# Fitting a minibinder to a bacterial carrier domain

The surface this minibinder covers combines helices and loops, with exposed leucines and valines among mostly acidic neighbors. It belongs to a carrier domain-containing protein from unclassified Acidobacteriota.

Target sequence: MSGADGIDARILAFVLERFPFARQRRVAREDSLLESGIVDSLGVLELVEFLERTFGVSVTEEDLLPENFDSIRRMAEMVDRKVAGRQPAGDV

Starting binder: SPQAEEYAREFALLMAGAYRLFQHDVARERRQDPITDAEIEELGERVFGKAAELFERSVRARQ

Predicted structure:
């Protein structure tokens, strides 16, 4: 199923639209966003807003770690875990 | 009230997370690029302002 790939693609699209140097540097899914300076701490919080609105997940204080936002893949993995933990197991 | 205490706790935790991200960002900026104290203060205001907005939306969504 393309769920994880869809998550990556949507995050990538937002990053390329919102952060000019991401497109200039042609960032890929594993490329550093924080160490490279492409995304700053304000940008991380904008990404949190995007992730919560787009994927219906809640990003908590425990999730606000630099390593979770340092690449598109890391953010997609975080989202995937939250979606999997929220997935219906008959509790709807 | 218990509800108000719960919201205050959640707010403080979100701000602590935002502070951690902000500190990481400042450390990187000072290591790689010059940044003035005024620029650090402005960044902090924007970061914590955004964090407060996210918290307010979270509270509103629960109503």
């Amino acid at each position: 199923m393309s769920g994880a790939d869809g998550i990556d693609a949507r995050i990538l699209a937002f990053v390329l639209e919102r952060f000019p140097f991401a497109r200039q540097r042609r960032v890929a899914r594993e490329d550093s966003l924080l160490e490279s300076g492409i995304v700053d701490s304000l940008g991380v919080l904008e990404l949190v807003e995007f992730l919560e609105r787009t994927f219906g997940v809640s990003v908590t204080e425990e999730d606000l770690l630099p390593e979770n936002f340092d690449s598109i893949r890391r953010m997609a993995e975080m989202v995937d875990r939250k979606v999997a933990g929220r997935q219906p197991a008959g509790d709807v | 009230s218990p509800q108000a205490e719960e919201y205050a706790r959640e707010f403080a935790l979100l701000m602590a997370g935002a502070y951690r991200l902000f500190q990481h960002d400042v450390a990187r900026e000072r290591r790689q690029d010059p940044i003035t104290d005024a620029e650090i203060e402005e960044l902090g205001e924007r970061v914590f302002g955004k964090a407060a907005e996210l918290f307010e939306r979270s509270v509103r969504a629960r109503q």

All structures and binding effects here are computed, and only experiments could confirm them. Each mutant is compared with the parent sequence, meaning the best design so far. Mutations always refer to the binder.

## 1. p.Leu13Val and p.Arg31His

In binder helix 1, Leu13 rests against target Glu61, and Arg31 grazes target Glu35. What happens when both are shortened?

Predicted affinity falls, and the parent sequence stays. No reliable bound arrangement emerges. Valine may fall short of target Glu61, but either mutation could be responsible.

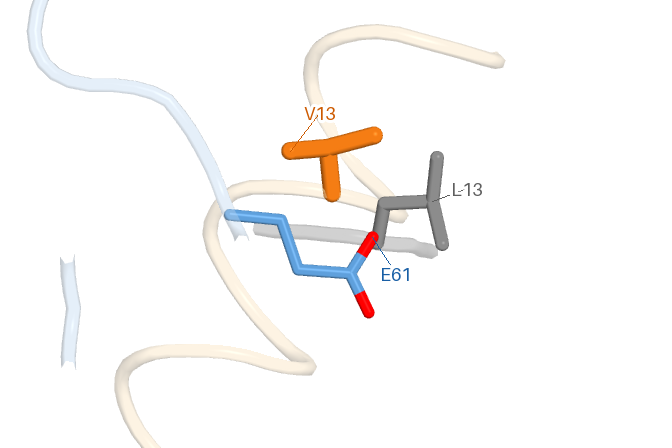
The p.Leu13Val site, with the old side chain in gray, the new one in orange and target Glu61 in blue. Here and below, any dashes link polar atoms that lie close in one sampled model; the text counts only contacts that most of the models share.

## 2. p.Leu54Tyr

Binder Leu54, in helix 2, lies against target Leu45, Val48 and Glu49. How does an aromatic ring fare here?

The modelled interface deteriorates sharply, leaving the binder's placement uncertain. Tyrosine is probably too bulky for the space against this target helix.

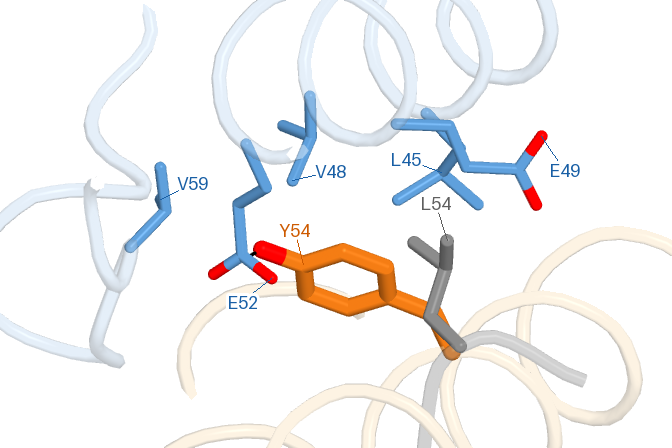
Mutation p.Leu54Tyr beside target Leu45, Val48 and Glu49.

## 3. p.Arg46Glu

Binder Arg46, in helix 2, leans on target Leu42. What does reversing its charge do?

The reversal is computed to be highly unfavorable. The new contacts are uncertain, but repulsion from target Asp40 and Glu46 is a plausible cause.

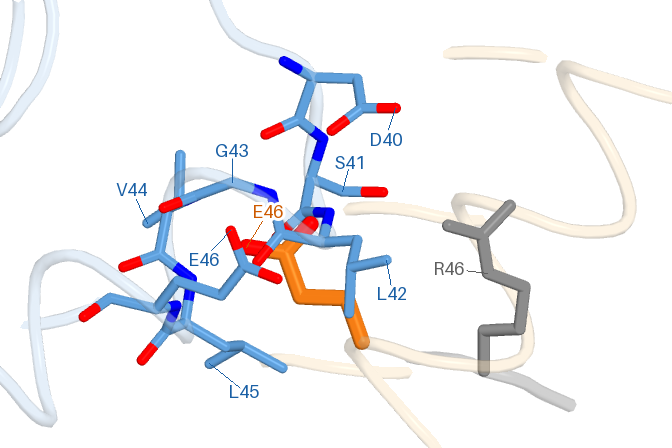
Mutation p.Arg46Glu overlaid on the parent pose, near target Asp40, Leu42 and Glu46.

## 4. p.Arg31Tyr and p.Arg57Tyr

Binder Arg31 skims target Glu35, while Arg57 in helix 2 forms a salt bridge with target Glu49, close to the target's like-charged Arg53. How do two tyrosines compare?

This mutant scores far below the parent sequence and cannot be placed reliably. Losing the salt bridge may outweigh any relief from repulsion, though neither mutation is tested alone.

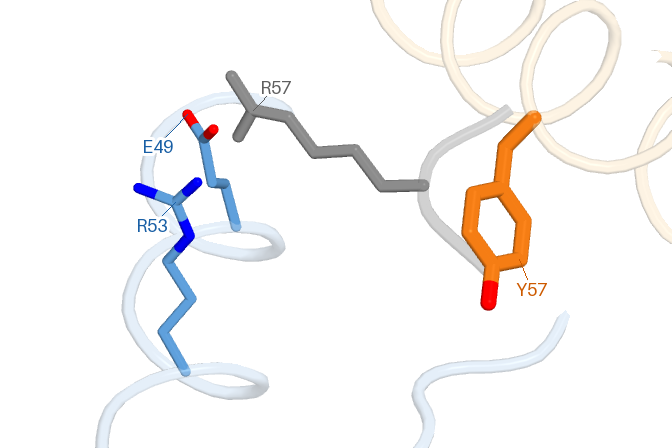
Mutation p.Arg57Tyr overlaid on the parent pose, with target Glu49 and Arg53.

## 5. p.Asp25Thr

Binder Asp25, in helix 1, hydrogen-bonds to target Ser41 but sits against the similarly negative target Asp40. What does a neutral side chain change?

Predicted affinity is about the same, so the parent sequence stays. Threonine keeps the hydrogen bonds to the side chain and backbone of target Ser41, which binder Leu21 now also touches. The negative charge appears dispensable.

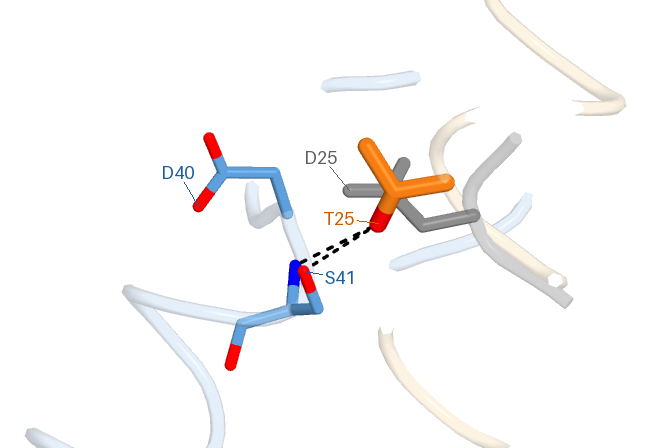
Mutation p.Asp25Thr beside target Asp40 and Ser41.

## 6. p.Arg20Lys, p.Leu21His and p.Leu43Glu

In binder helix 1, Arg20 pairs with target Glu61 and hydrogen-bonds to the backbone there and at Leu64. Binder Leu21 nestles among target Val44, Leu64 and Pro66, and Leu43 in helix 2 brushes target Asp40 and Ser41. What follows from replacing all three?

Predicted affinity falls steeply, with no dependable complex. Lysine may miss arginine's hydrogen bonds, histidine may be too polar for the hydrophobic patch, and glutamate may repel target Asp40.

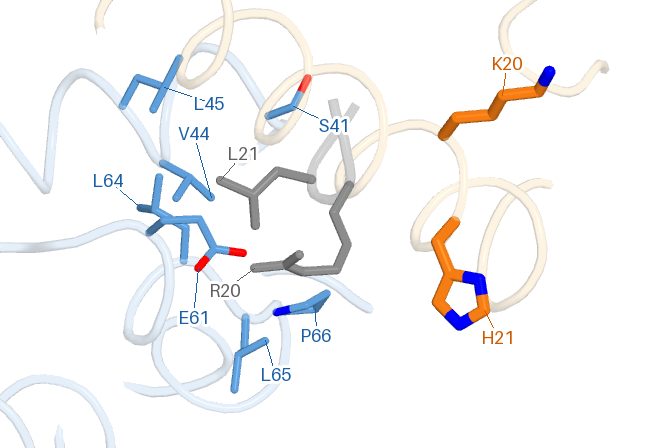
Mutations p.Arg20Lys and p.Leu21His overlaid on the parent pose, near target Val44, Glu61, Leu64 and Pro66.

## 7. p.Phe22Leu

Binder Phe22, in helix 1, only just reaches target Ser41. Does a smaller hydrophobic residue matter here?

The modelled interface improves, and this mutant becomes the parent sequence. Leucine's contact is just as faint, but binder His24 gains a hydrogen bond to target Glu35. The benefit may be indirect, through the way the helix settles.

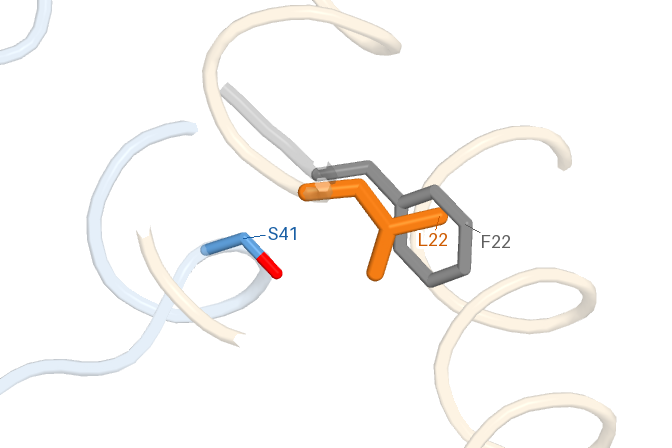
Mutation p.Phe22Leu near target Ser41.

## 8. p.Leu14Tyr and p.Leu22Asn

In binder helix 1, Leu14 lightly touches target Glu61 and Leu64, as Leu22 does target Ser41. What is the effect of more polar replacements?

The pair is predicted to diminish binding greatly, and the binding geometry is unresolved. Such light contacts explain little; these leucines may instead support the binder's own fold.

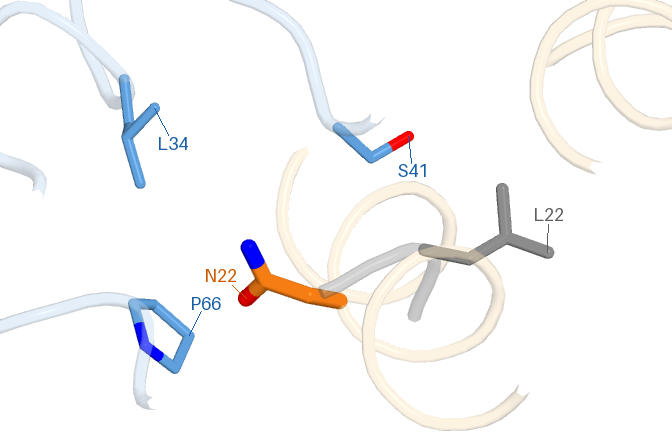
Mutation p.Leu22Asn overlaid on the parent pose, with target Leu34, Ser41 and Pro66.

## 9. p.Ala61Glu

Binder Ala61, near the end of helix 2, has no lasting target contact. What does a longer, acidic side chain do?

The mutant scores about level with the parent sequence and is not kept. The glutamate also finds no steady partner, which probably explains the result.

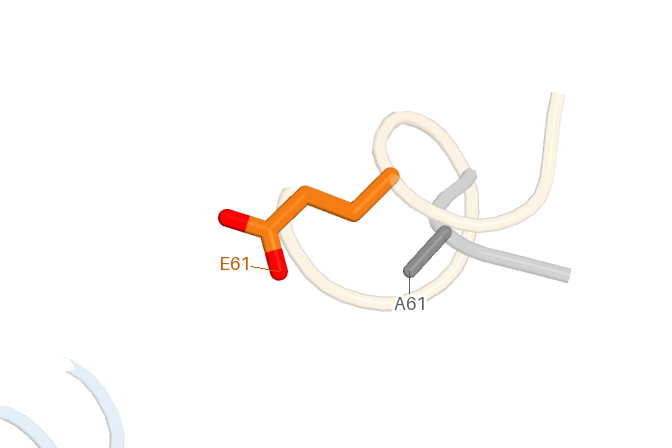
Mutation p.Ala61Glu, with no target residue close enough to draw.

## 10. p.Asp25Gln, p.Leu54Ile and p.Ser58Arg

Binder Asp25 now rests on target Asp40 and Ser41 without hydrogen bonds, and binder Leu54 meets target Leu45, Val48 and Glu49. Ser58, in binder helix 2, makes no stable contact. How do these mutations perform together?

Predicted affinity rises, and all three are carried forward. Gln25 hydrogen-bonds to target Ser41, and Ile54 keeps leucine's contacts. Arg58 adds a salt bridge to target Glu52 and a hydrogen bond to the backbone of target Val59. Binder Arg20 also gains contact with target Leu65. New polar links and less repulsion probably help, but their shares cannot be separated.

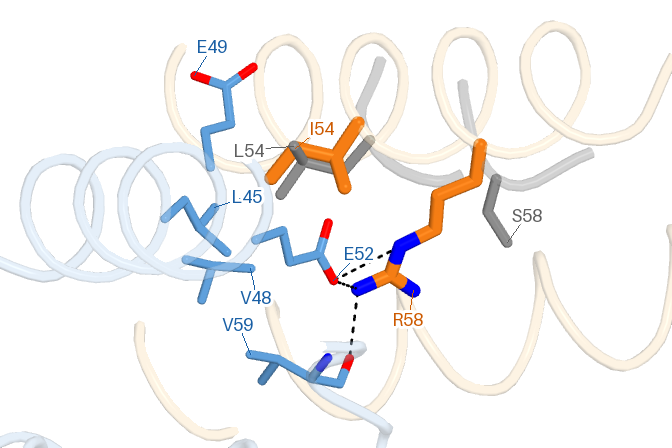
Mutations p.Leu54Ile and p.Ser58Arg with target Leu45, Val48, Glu49, Glu52 and Val59.

## 11. p.Arg28Phe and p.Ala51Pro

Binder Arg28, in helix 1, hydrogen-bonds to the backbone of target Leu34 and lies along the adjacent Glu35. Ala51, in binder helix 2, grazes target Leu45. What do phenylalanine and proline bring?

The modelled interface deteriorates severely, with no trustworthy placement. Phenylalanine's side chain cannot make that hydrogen bond, and proline tends to break helices, so either could be responsible.

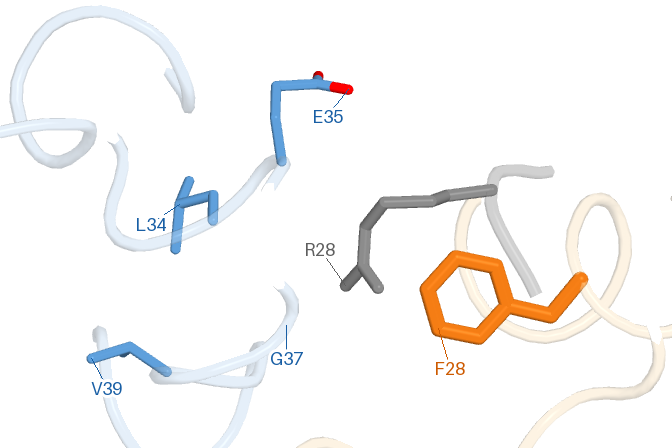
Mutation p.Arg28Phe overlaid on the parent pose, near target Leu34 and Glu35.

## 12. p.Leu21Ile and p.Gln25Leu

Binder Leu21 fits against target Val44, Leu45 and Pro66, while binder Gln25 hydrogen-bonds to target Ser41. What if one changes its branching and the other becomes nonpolar?

The combination is computed to be strongly unfavorable, and its contacts are unclear. Losing glutamine's hydrogen bonds is one likely cost; isoleucine may also fit the patch poorly.

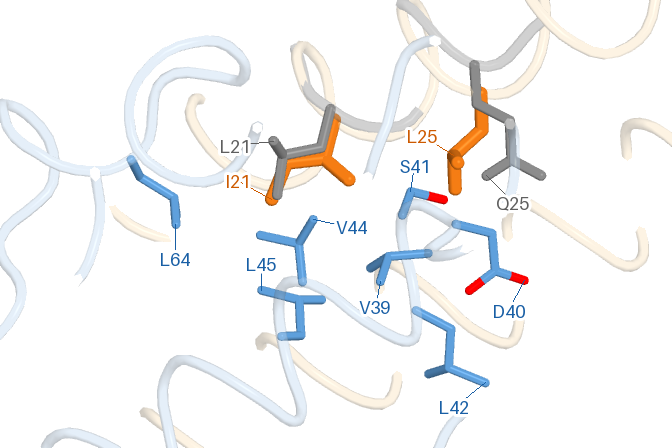
Mutations p.Leu21Ile and p.Gln25Leu overlaid on the parent pose, near target Ser41, Val44 and Leu45.

## 13. p.Tyr7Glu and p.Ala61Glu

Neither Tyr7 in binder helix 1 nor Ala61 in helix 2 consistently touches the target. What happens when both become glutamate?

The pair is predicted to boost binding and enters the parent sequence. Binder Glu61 forms a salt bridge with target Arg53, while Glu7 has no steady contact. Since p.Ala61Glu alone is neutral in mutant 9, the gain could reflect Glu7, the altered parent sequence, or both.

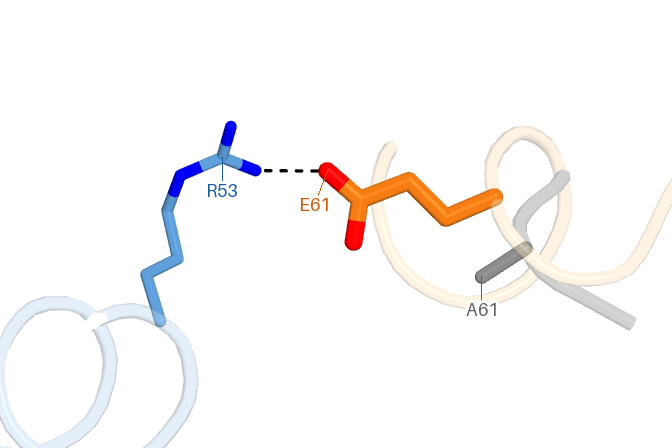
Mutation p.Ala61Glu beside target Arg53.

## 14. p.Leu14Met and p.Arg20Tyr

Binder Leu14 skims target Leu64. Binder Arg20 holds a target loop through a salt bridge to Glu61, a backbone hydrogen bond at Leu64 and contact with Leu65. How do methionine and tyrosine compare?

Predicted affinity falls a long way. Met14 brushes target Leu45 and Leu64, Tyr20 lies on target Leu65 and Pro66, and binder Arg28 gains packing against target Leu34. This probably cannot replace Arg20's polar links, although methionine may share the blame.

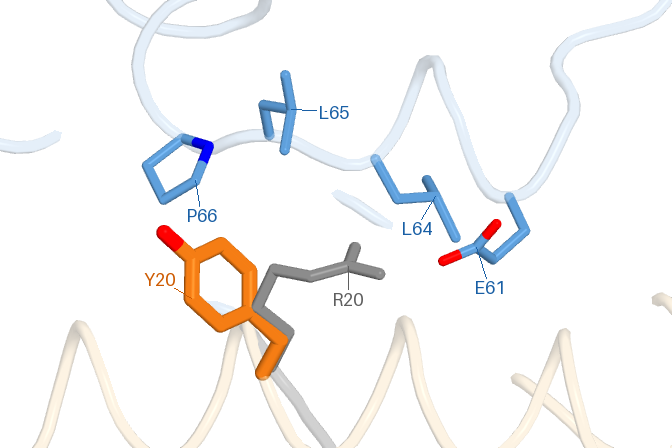
Mutation p.Arg20Tyr with target Glu61, Leu64, Leu65 and Pro66.

## 15. p.Ile54Glu, p.Arg57Glu and p.Glu61Met

Binder Ile54 touches target Leu45 and Glu49, while binder Arg57 and Glu61 form salt bridges with target Glu49 and Arg53, respectively. What comes of redistributing charge along helix 2?

The mutant scores far below the parent sequence, without a credible bound structure. Both salt bridges lose their charge pairing, and the new glutamates probably repel target Glu49 and Glu52.

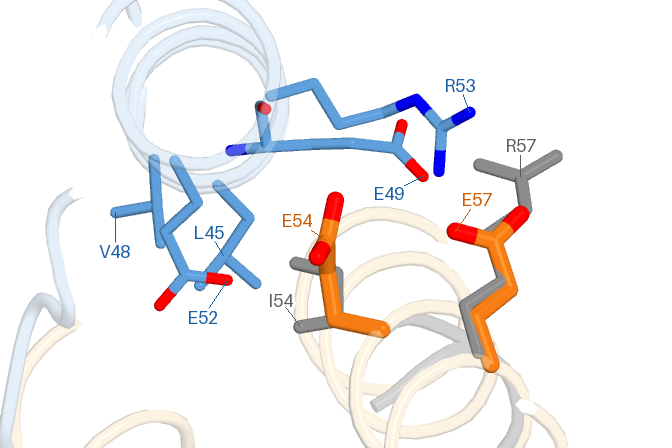
Mutations p.Ile54Glu and p.Arg57Glu overlaid on the parent pose, near target Leu45, Glu49, Glu52 and Arg53.

## 16. p.Leu43Arg

Binder Leu43 makes glancing contact with target Asp40 and Ser41. How does a positive charge fare at this edge?

The mutation is computed to be favorable and is kept. Arg43 has no persistent target contact, and binder Glu61 loses its bridge to target Arg53, so the contacts do not explain the gain. Longer-range attraction to the acidic surface is one possibility.

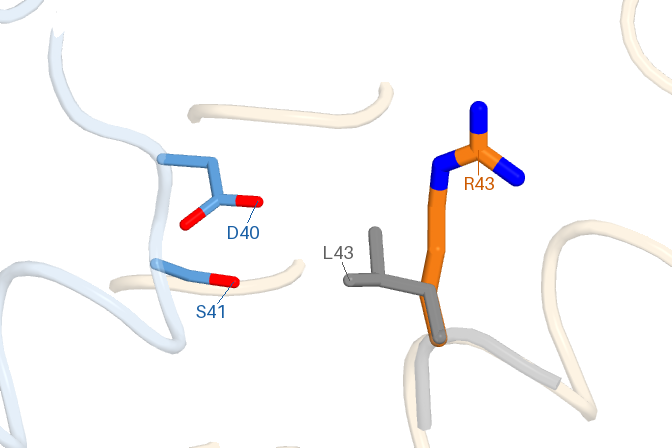
Mutation p.Leu43Arg near target Asp40 and Ser41.

## 17. p.Arg58Phe

Binder Arg58 pairs with target Glu52 and hydrogen-bonds to the backbone of target Val59. What does a nonpolar ring do in its place?

It is predicted to diminish binding drastically, so arginine stays. The mutant has no convincing bound position, plausibly because the ring can form neither polar link.

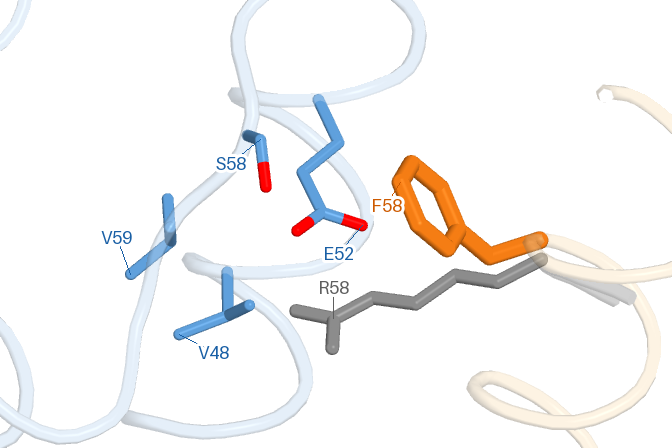
Mutation p.Arg58Phe overlaid on the parent pose, near target Glu52 and Val59.

## The resulting design

Mutant 16 is the best overall, with predicted affinity far above the start and a confidently modelled interface. It carries p.Tyr7Glu, p.Phe22Leu, p.Asp25Gln, p.Leu43Arg, p.Leu54Ile, p.Ser58Arg and p.Ala61Glu.

Final binder: SPQAEEEAREFALLMAGAYRLLQHQVARERRQDPITDAEIEERGERVFGKAAEIFERRVRERQ

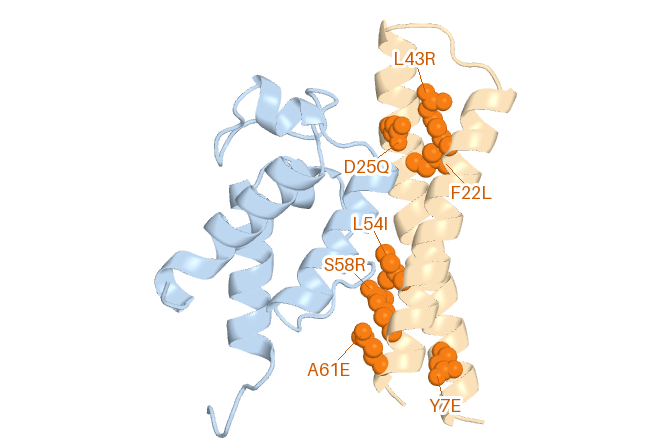
The final complex, with the target in pale blue, the binder in pale orange and side chains that differ from the start as orange spheres.

## What this target wants from a binder

The predictions favor an aliphatic center, with binder Leu21 against target Val44, Leu45, Leu64 and Pro66, and leucine or isoleucine at position 54 against target Leu45. Beside it, position 25 suits a hydrogen-bonding partner for target Ser41, such as glutamine.

Around this center they favor binder arginines: Arg20 for target Glu61 and the Leu64 backbone, Arg28 for the target Leu34 backbone, Arg57 for target Glu49 and Glu52, and Arg58 for target Glu52 and the Val59 backbone. Of these, only Arg58 is tested by a lone mutation. Binder Leu22 and Arg43 also raise predicted affinity despite little direct contact.

The clearest things to avoid in these models are tyrosine at binder position 54, phenylalanine at 58 and glutamate at 46. Combined mutants also argue, less specifically, against acids facing the target's glutamates, polar replacements for Leu21 or Leu22, a nonpolar residue at 25 and proline within helix 2.